# Fitting a nanobody to a Streptomyces homeobox domain-containing protein

An arginine on one of the target's strands offers a positive charge in a site otherwise rich in leucine, isoleucine and aromatic side chains. The target is a homeobox domain-containing protein from Streptomyces, possibly a single domain of it, and the binder is a nanobody of 119 residues. All structures and binding changes described here are computed, not observed in experiments.

Target sequence: MRCDLCGTFSTPGSQIHALVADSSAVYGQDPLLDGRRILTACSPQHLAELQHHYRQRPFVDVELWAGKVALALQRHPGGLSTRQLAQKTGLTVSQVEHAVIWRHENHPAPPPIEPAD

Starting nanobody: QVQLVESGGGLVQAGGSLRLSCAASGSIRGVLPVGWYRQAPGKQRELVATIIGVDEIEYADSVKGRFTISRDNAKNTVYLQMNSLKPEDTAVYYCRHLIYEGGEPRSYWGQGTQVTVSS

Predicted starting complex, target first:
Amino acid sequence: MRCDLCGTFSTPGSQIHALVADSSAVYGQDPLLDGRRILTACSPQHLAELQHHYRQRPFVDVELWAGKVALALQRHPGGLSTRQLAQKTGLTVSQVEHAVIWRHENHPAPPPIEPAD
Amino acid sequence: QVQLVESGGGLVQAGGSLRLSCAASGSIRGVLPVGWYRQAPGKQRELVATIIGVDEIEYADSVKGRFTISRDNAKNTVYLQMNSLKPEDTAVYYCRHLIYEGGEPRSYWGQGTQVTVSS
Repeated sequence: MRCDLCGTFSTPGSQIHALVADSSAVYGQDPLLDGRRILTACSPQHLAELQHHYRQRPFVDVELWAGKVALALQRHPGGLSTRQLAQKTGLTVSQVEHAVIWRHENHPAPPPIEPAD
Repeated sequence: QVQLVESGGGLVQAGGSLRLSCAASGSIRGVLPVGWYRQAPGKQRELVATIIGVDEIEYADSVKGRFTISRDNAKNTVYLQMNSLKPEDTAVYYCRHLIYEGGEPRSYWGQGTQVTVSS
């Protein structure tokens, strides 16, 4: 597994992990991971640098809502009503409506900070 | 492989206290989430308390002020102190660890410990 900062391969037992806030991150299988990115680092110093870098990014609430809506729609290709989206995502109807508008305006998510291959 | 051993459940009168423990065996590194869930008969499993990061803790609204989650990293053990227990707290309580394996997060669950609160 690679360090997210330097790309060095290391064994799983020598790696450390932490969460950072990231409104572009939606995991979908665990609500605790929505809006959070798992970092992998080969050292505490690299983990701290990654955490610092991600903390400088703005957290955009509607970006997170749009990610949740997109994932729900991906899992239901026949479509979902606004009420069904709210139920499946845990969002309010108003939040779903804002998310749909935001997606329509084509706001691409920022890429994760990753080492070059 | 991580193994989780839960203890501390039992029968207690309303207003009483219990302390649940979840000892993890195996190698756990980092600050990935660990917490407690509960499931009452005929209901969905729900979050009770979770440690998300170093100083980030989340509680269900129904237990705030009564329950406290804590961790002893030297013992690889997470605790749930349950005070002012109510009959509606009756449930099977499950310990959950999030572990990063094979490039993916995976959840490990304990077998559950019964908590019964009598009026």

Numbering runs sequentially along each chain and follows no antibody scheme. Every mutation is in the binder, and each design is compared with the parent, the best design up to that point.

## CDR3 and CDR1 along the hydrophobic surface

The first design combines E101R, P105F and S107D in CDR3, and it is predicted to bind better. F105 meets target Y27, L33 and I38, as the proline did, but offers them a broad aromatic ring. R101 grazes target P12, where the glutamate had no steady partner, while D107 brings a like charge near target D30. Binder V31 and L32 lose touch with target A18 and L19, respectively. No single mutation can take the credit, and all three carry forward.

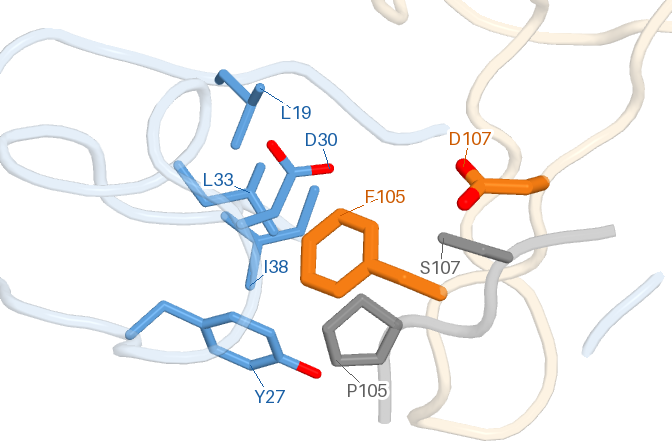
P105F and S107D near target Y27, D30, L33 and I38, with old side chains in gray, new ones in orange and target residues in blue. In every panel, a dashed line is a polar contact in that particular model; a bond that most other predictions lack is treated as absent in the text.

With L32M in CDR1, predicted affinity increases. The leucine touched target H17 and A18, whereas the methionine touches H17 and I38. Its flexible, unbranched chain may fit this nonpolar surface more easily, even though binder R29 and V31 lose hydrogen bonds to the backbone of target G13 and H17. This design becomes the parent.

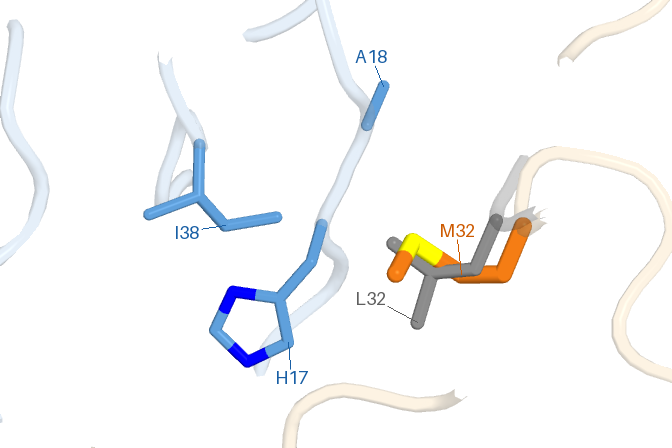
L32M beside target H17, A18 and I38.

Together, I52Q in CDR2 and Y100F and F105S in CDR3 are strongly disfavored by the calculation. In the parent, I52 rests against target L19, L32 and R36, Y100 against M1, H17 and I38, and F105 against Y27, L33 and I38. The variant cannot be placed reliably on the target. Lost hydrophobic contact is a plausible cause, but this design cannot show which mutation is responsible.

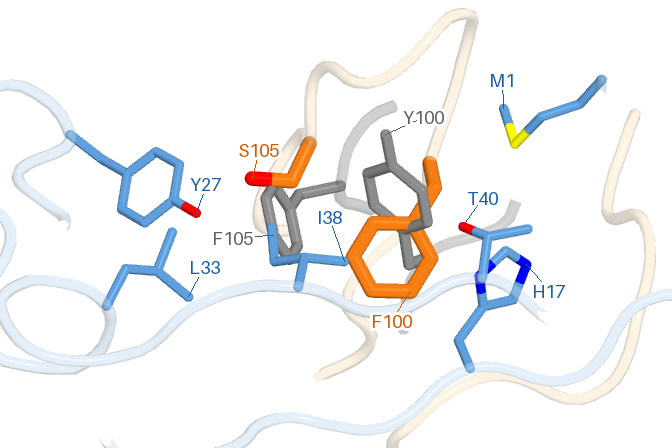
Y100F and F105S with target M1, H17, Y27, L33 and I38.

## CDR3 near the target's N-terminus

Y100V is predicted to bind much worse. The tyrosine spans target M1, H17 and I38, but valine reaches only H17, and binder M32 also loses I38. A long, flat side chain seems necessary to bridge these residues.

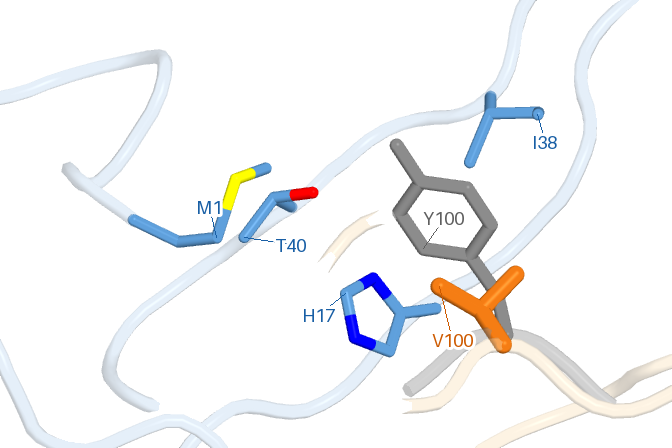
Y100V facing target M1, H17 and I38.

Further along CDR3, G103W is predicted to be strongly deleterious. The glycine only brushes target M1, and tryptophan makes fuller contact with it, so the contacts do not explain the result. The loop may need a backbone shape that glycine adopts more readily.

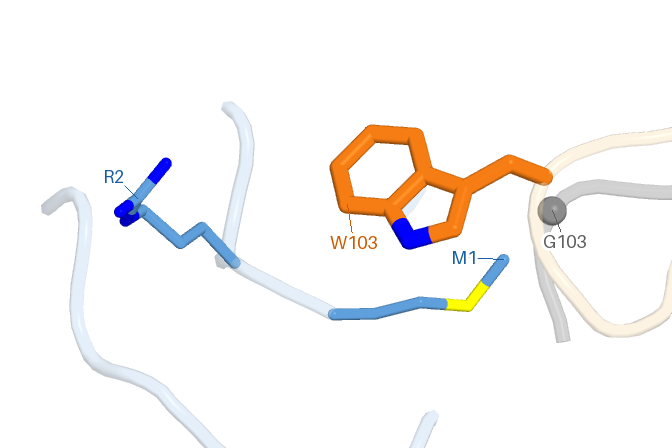
G103W next to target M1 and R2.

Predicted affinity decreases sharply with Y100R. The tyrosine's contacts with target M1, H17 and I38 give way to an uncertain binding arrangement. Arginine has the length that valine lacks, but it is charged and flexible. The two results suggest that this position needs both reach and a largely nonpolar face.

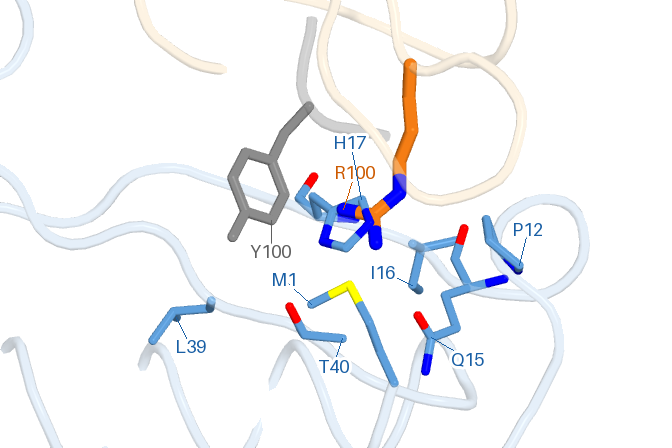
Y100R laid onto the parent's pose, near target M1, Q15, H17 and T40.

## CDR2 and the target's arginine

I52Y is predicted to bind worse. The tyrosine keeps the isoleucine's contacts with target L32 and R36 and adds a hydrogen bond to the backbone of that leucine, but it loses target L19. The new bond apparently does not repay a poorer nonpolar fit.

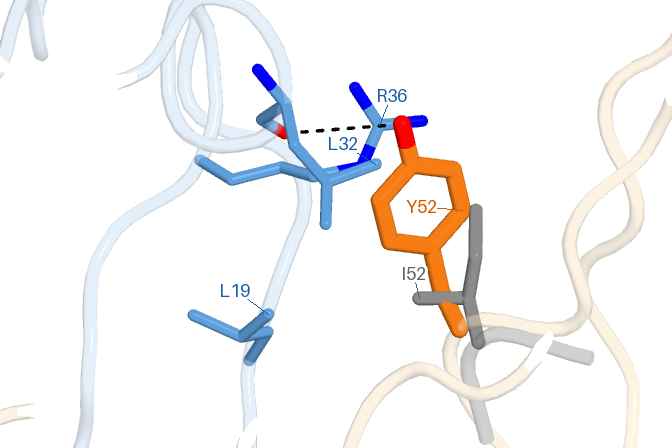
I52Y among target L19, L32 and R36.

The calculation strongly disfavors I52Q on its own, and it finds no dependable position for the nanobody. A polar amide is probably a poor replacement for isoleucine against target L19, L32 and the hydrocarbon stem of R36. Since this mutation alone can account for the earlier result with Y100F and F105S, their individual effects remain unknown.

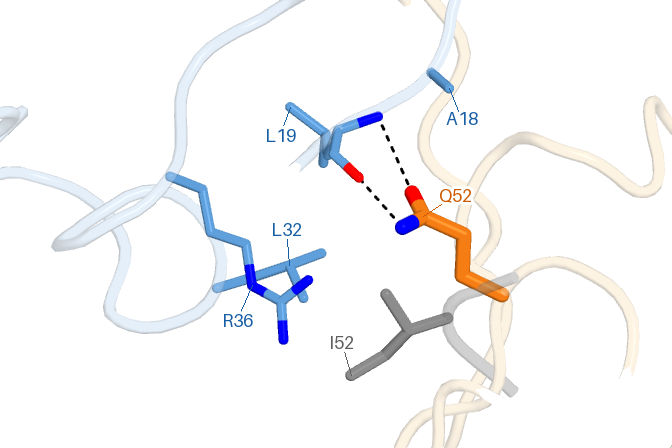
I52Q with target A18, L19, L32 and R36.

E56R, also in CDR2, brings a large decrease in predicted affinity. The parent's glutamate forms a salt bridge with target R36, while the variant's placement is uncertain. Reversing the charge likely turns attraction into repulsion.

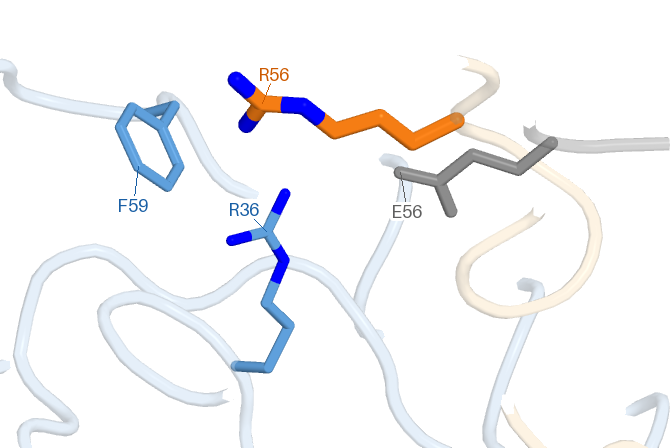
E56R near target R36 and F59.

## CDR3 and CDR1 side chains around the site

L98V in CDR3 is predicted to be neutral. The shorter valine gives up the leucine's contact with target L33, while binder T50 gains one with target L32. Either the changes offset each other or the original contact contributes little. The parent keeps its leucine.

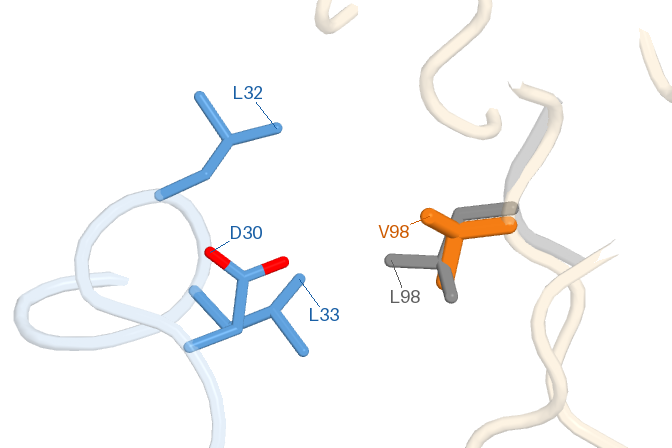
L98V near target D30, L32 and L33.

G30S in CDR1 leaves predicted affinity about the same. Neither glycine nor serine makes steady contact with the target, which probably explains the tolerance. The glycine stays.

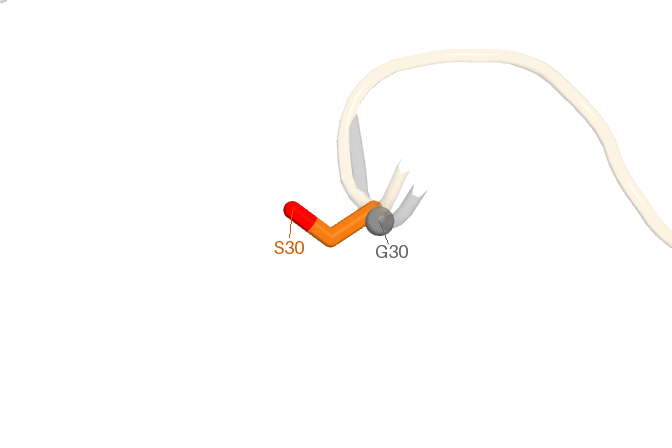
G30S, with no target residue close enough to be drawn.

## The target's helical leucines and nearby loop

Back in CDR3, F105L is disfavored by the calculation. Phenylalanine touches target Y27, L33 and I38, but leucine retains only L33, and binder M32 loses I38 too. Being hydrophobic seems insufficient here without the breadth of the ring.

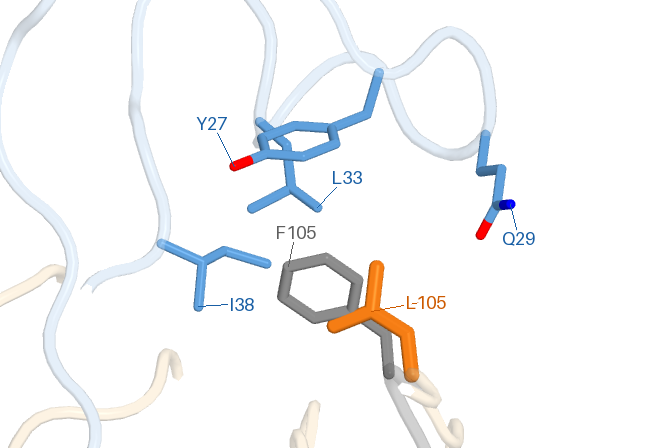
F105L facing target Y27, Q29, L33 and I38.

P33I in CDR1 is predicted to be beneficial. The proline touched target L19 and L32, whereas isoleucine lies against target D30, L32 and L33, so its branched chain meets both helical leucines. Other contacts shift as well: binder M32 gains target L19, framework L47 gains target L32, and F105 gains target Q29. Binder L98 leaves target L33, and D107 no longer sits close to the like charge of D30. The benefit may come from this wider resettling as much as from the isoleucine itself. This design is the new parent.

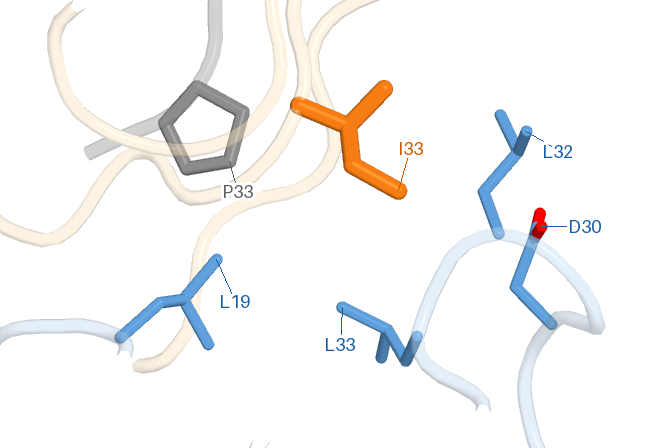
P33I beside target L19, D30, L32 and L33.

Predicted affinity decreases with F105Q. In this parent, the phenylalanine lies against target Y27, Q29, L33, I38 and P115, all of which glutamine only skims. Binder L98 regains target L33, but that apparently cannot make up for replacing a broad nonpolar face with a narrow polar chain.

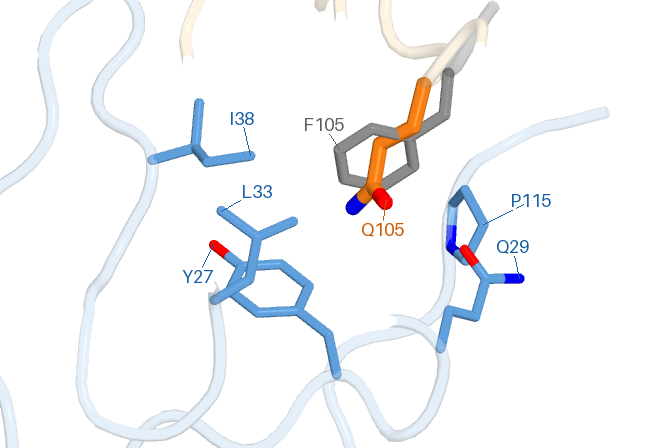
F105Q with target Y27, Q29, L33, I38 and P115.

F105P, which restores the starting residue, is predicted to bind worse. Proline keeps only Q29 and L33 among the ring's target partners, and binder L47 loses target L32. Binder R29 regains its hydrogen bond to the backbone of target G13, and L98 returns to target L33, without offsetting the loss. This comparison isolates position 105 and supports a contribution from the phenylalanine, at least in this parent.

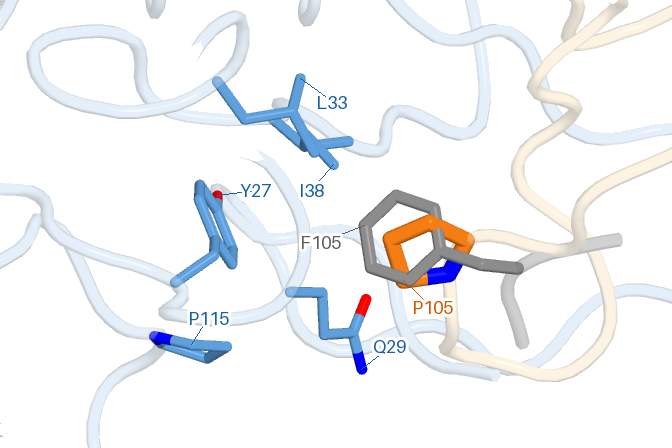
F105P with target Y27, Q29, L33, I38 and P115.

In CDR2, I52E is predicted to bind far worse. The parent's isoleucine contacts target L32 and R36, and the variant has no well-defined binding arrangement. Although glutamate could in principle pair with R36, the results with tyrosine, glutamine and glutamate all suggest that this position is suited to a compact nonpolar side chain.

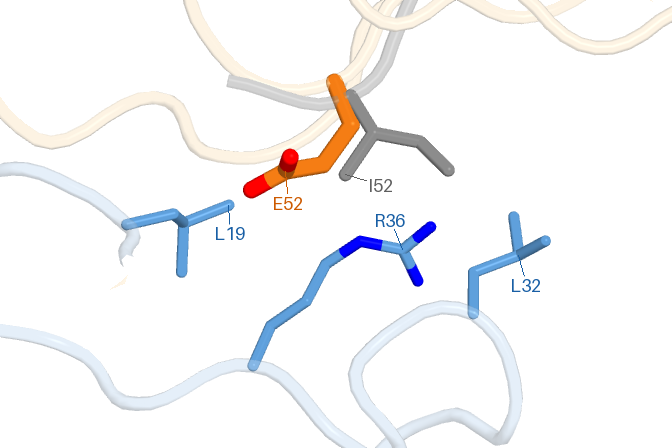
I52E laid onto the parent's pose, near target L19, L32 and R36.

## The whole interface

The best design carries L32M, P33I, E101R, P105F and S107D. It is predicted to bind much better than the starting nanobody, and its interface is modelled with confidence.

Final nanobody: QVQLVESGGGLVQAGGSLRLSCAASGSIRGVMIVGWYRQAPGKQRELVATIIGVDEIEYADSVKGRFTISRDNAKNTVYLQMNSLKPEDTAVYYCRHLIYRGGEFRDYWGQGTQVTVSS

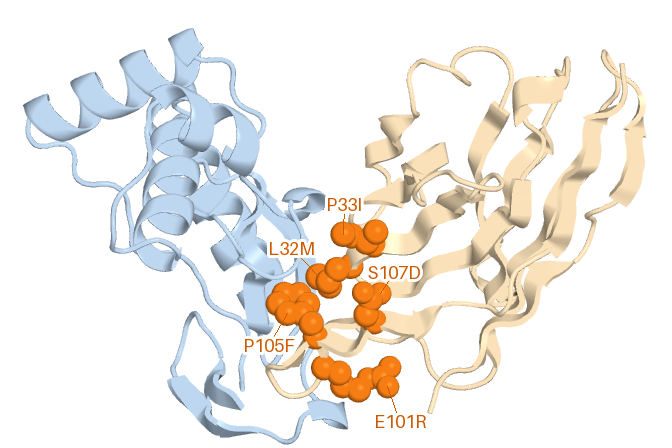
The final complex, with the target in pale blue, the binder in pale orange and the side chains that differ from the start as orange spheres.

The predictions favor a binder that covers the target's hydrophobic surface with well-fitted side chains. In CDR3, that means broad aromatic rings: Y100 across target M1, H17 and I38, and F105 across target Y27, Q29, L33, I38 and P115. In CDR1, they favor flexible M32 against target L19 and I38, and branched I33 against the helical leucines. In CDR2, they favor compact, nonpolar I52 between target L32 and R36, with acidic E56 nearby to pair with the arginine.

The model also shows salt bridges from binder E58 to target R36 and from binder R96 to target D30, and hydrogen bonds from binder R29 to the backbone of target P12 and Q15. No mutation tests these directly.

On the binder, positions 30 and 98 tolerate the modest changes tried. The calculations argue against smaller or more polar replacements for the rings at 100 and 105, polar or bulky residues at 52, a positive charge at 56, and tryptophan in place of G103.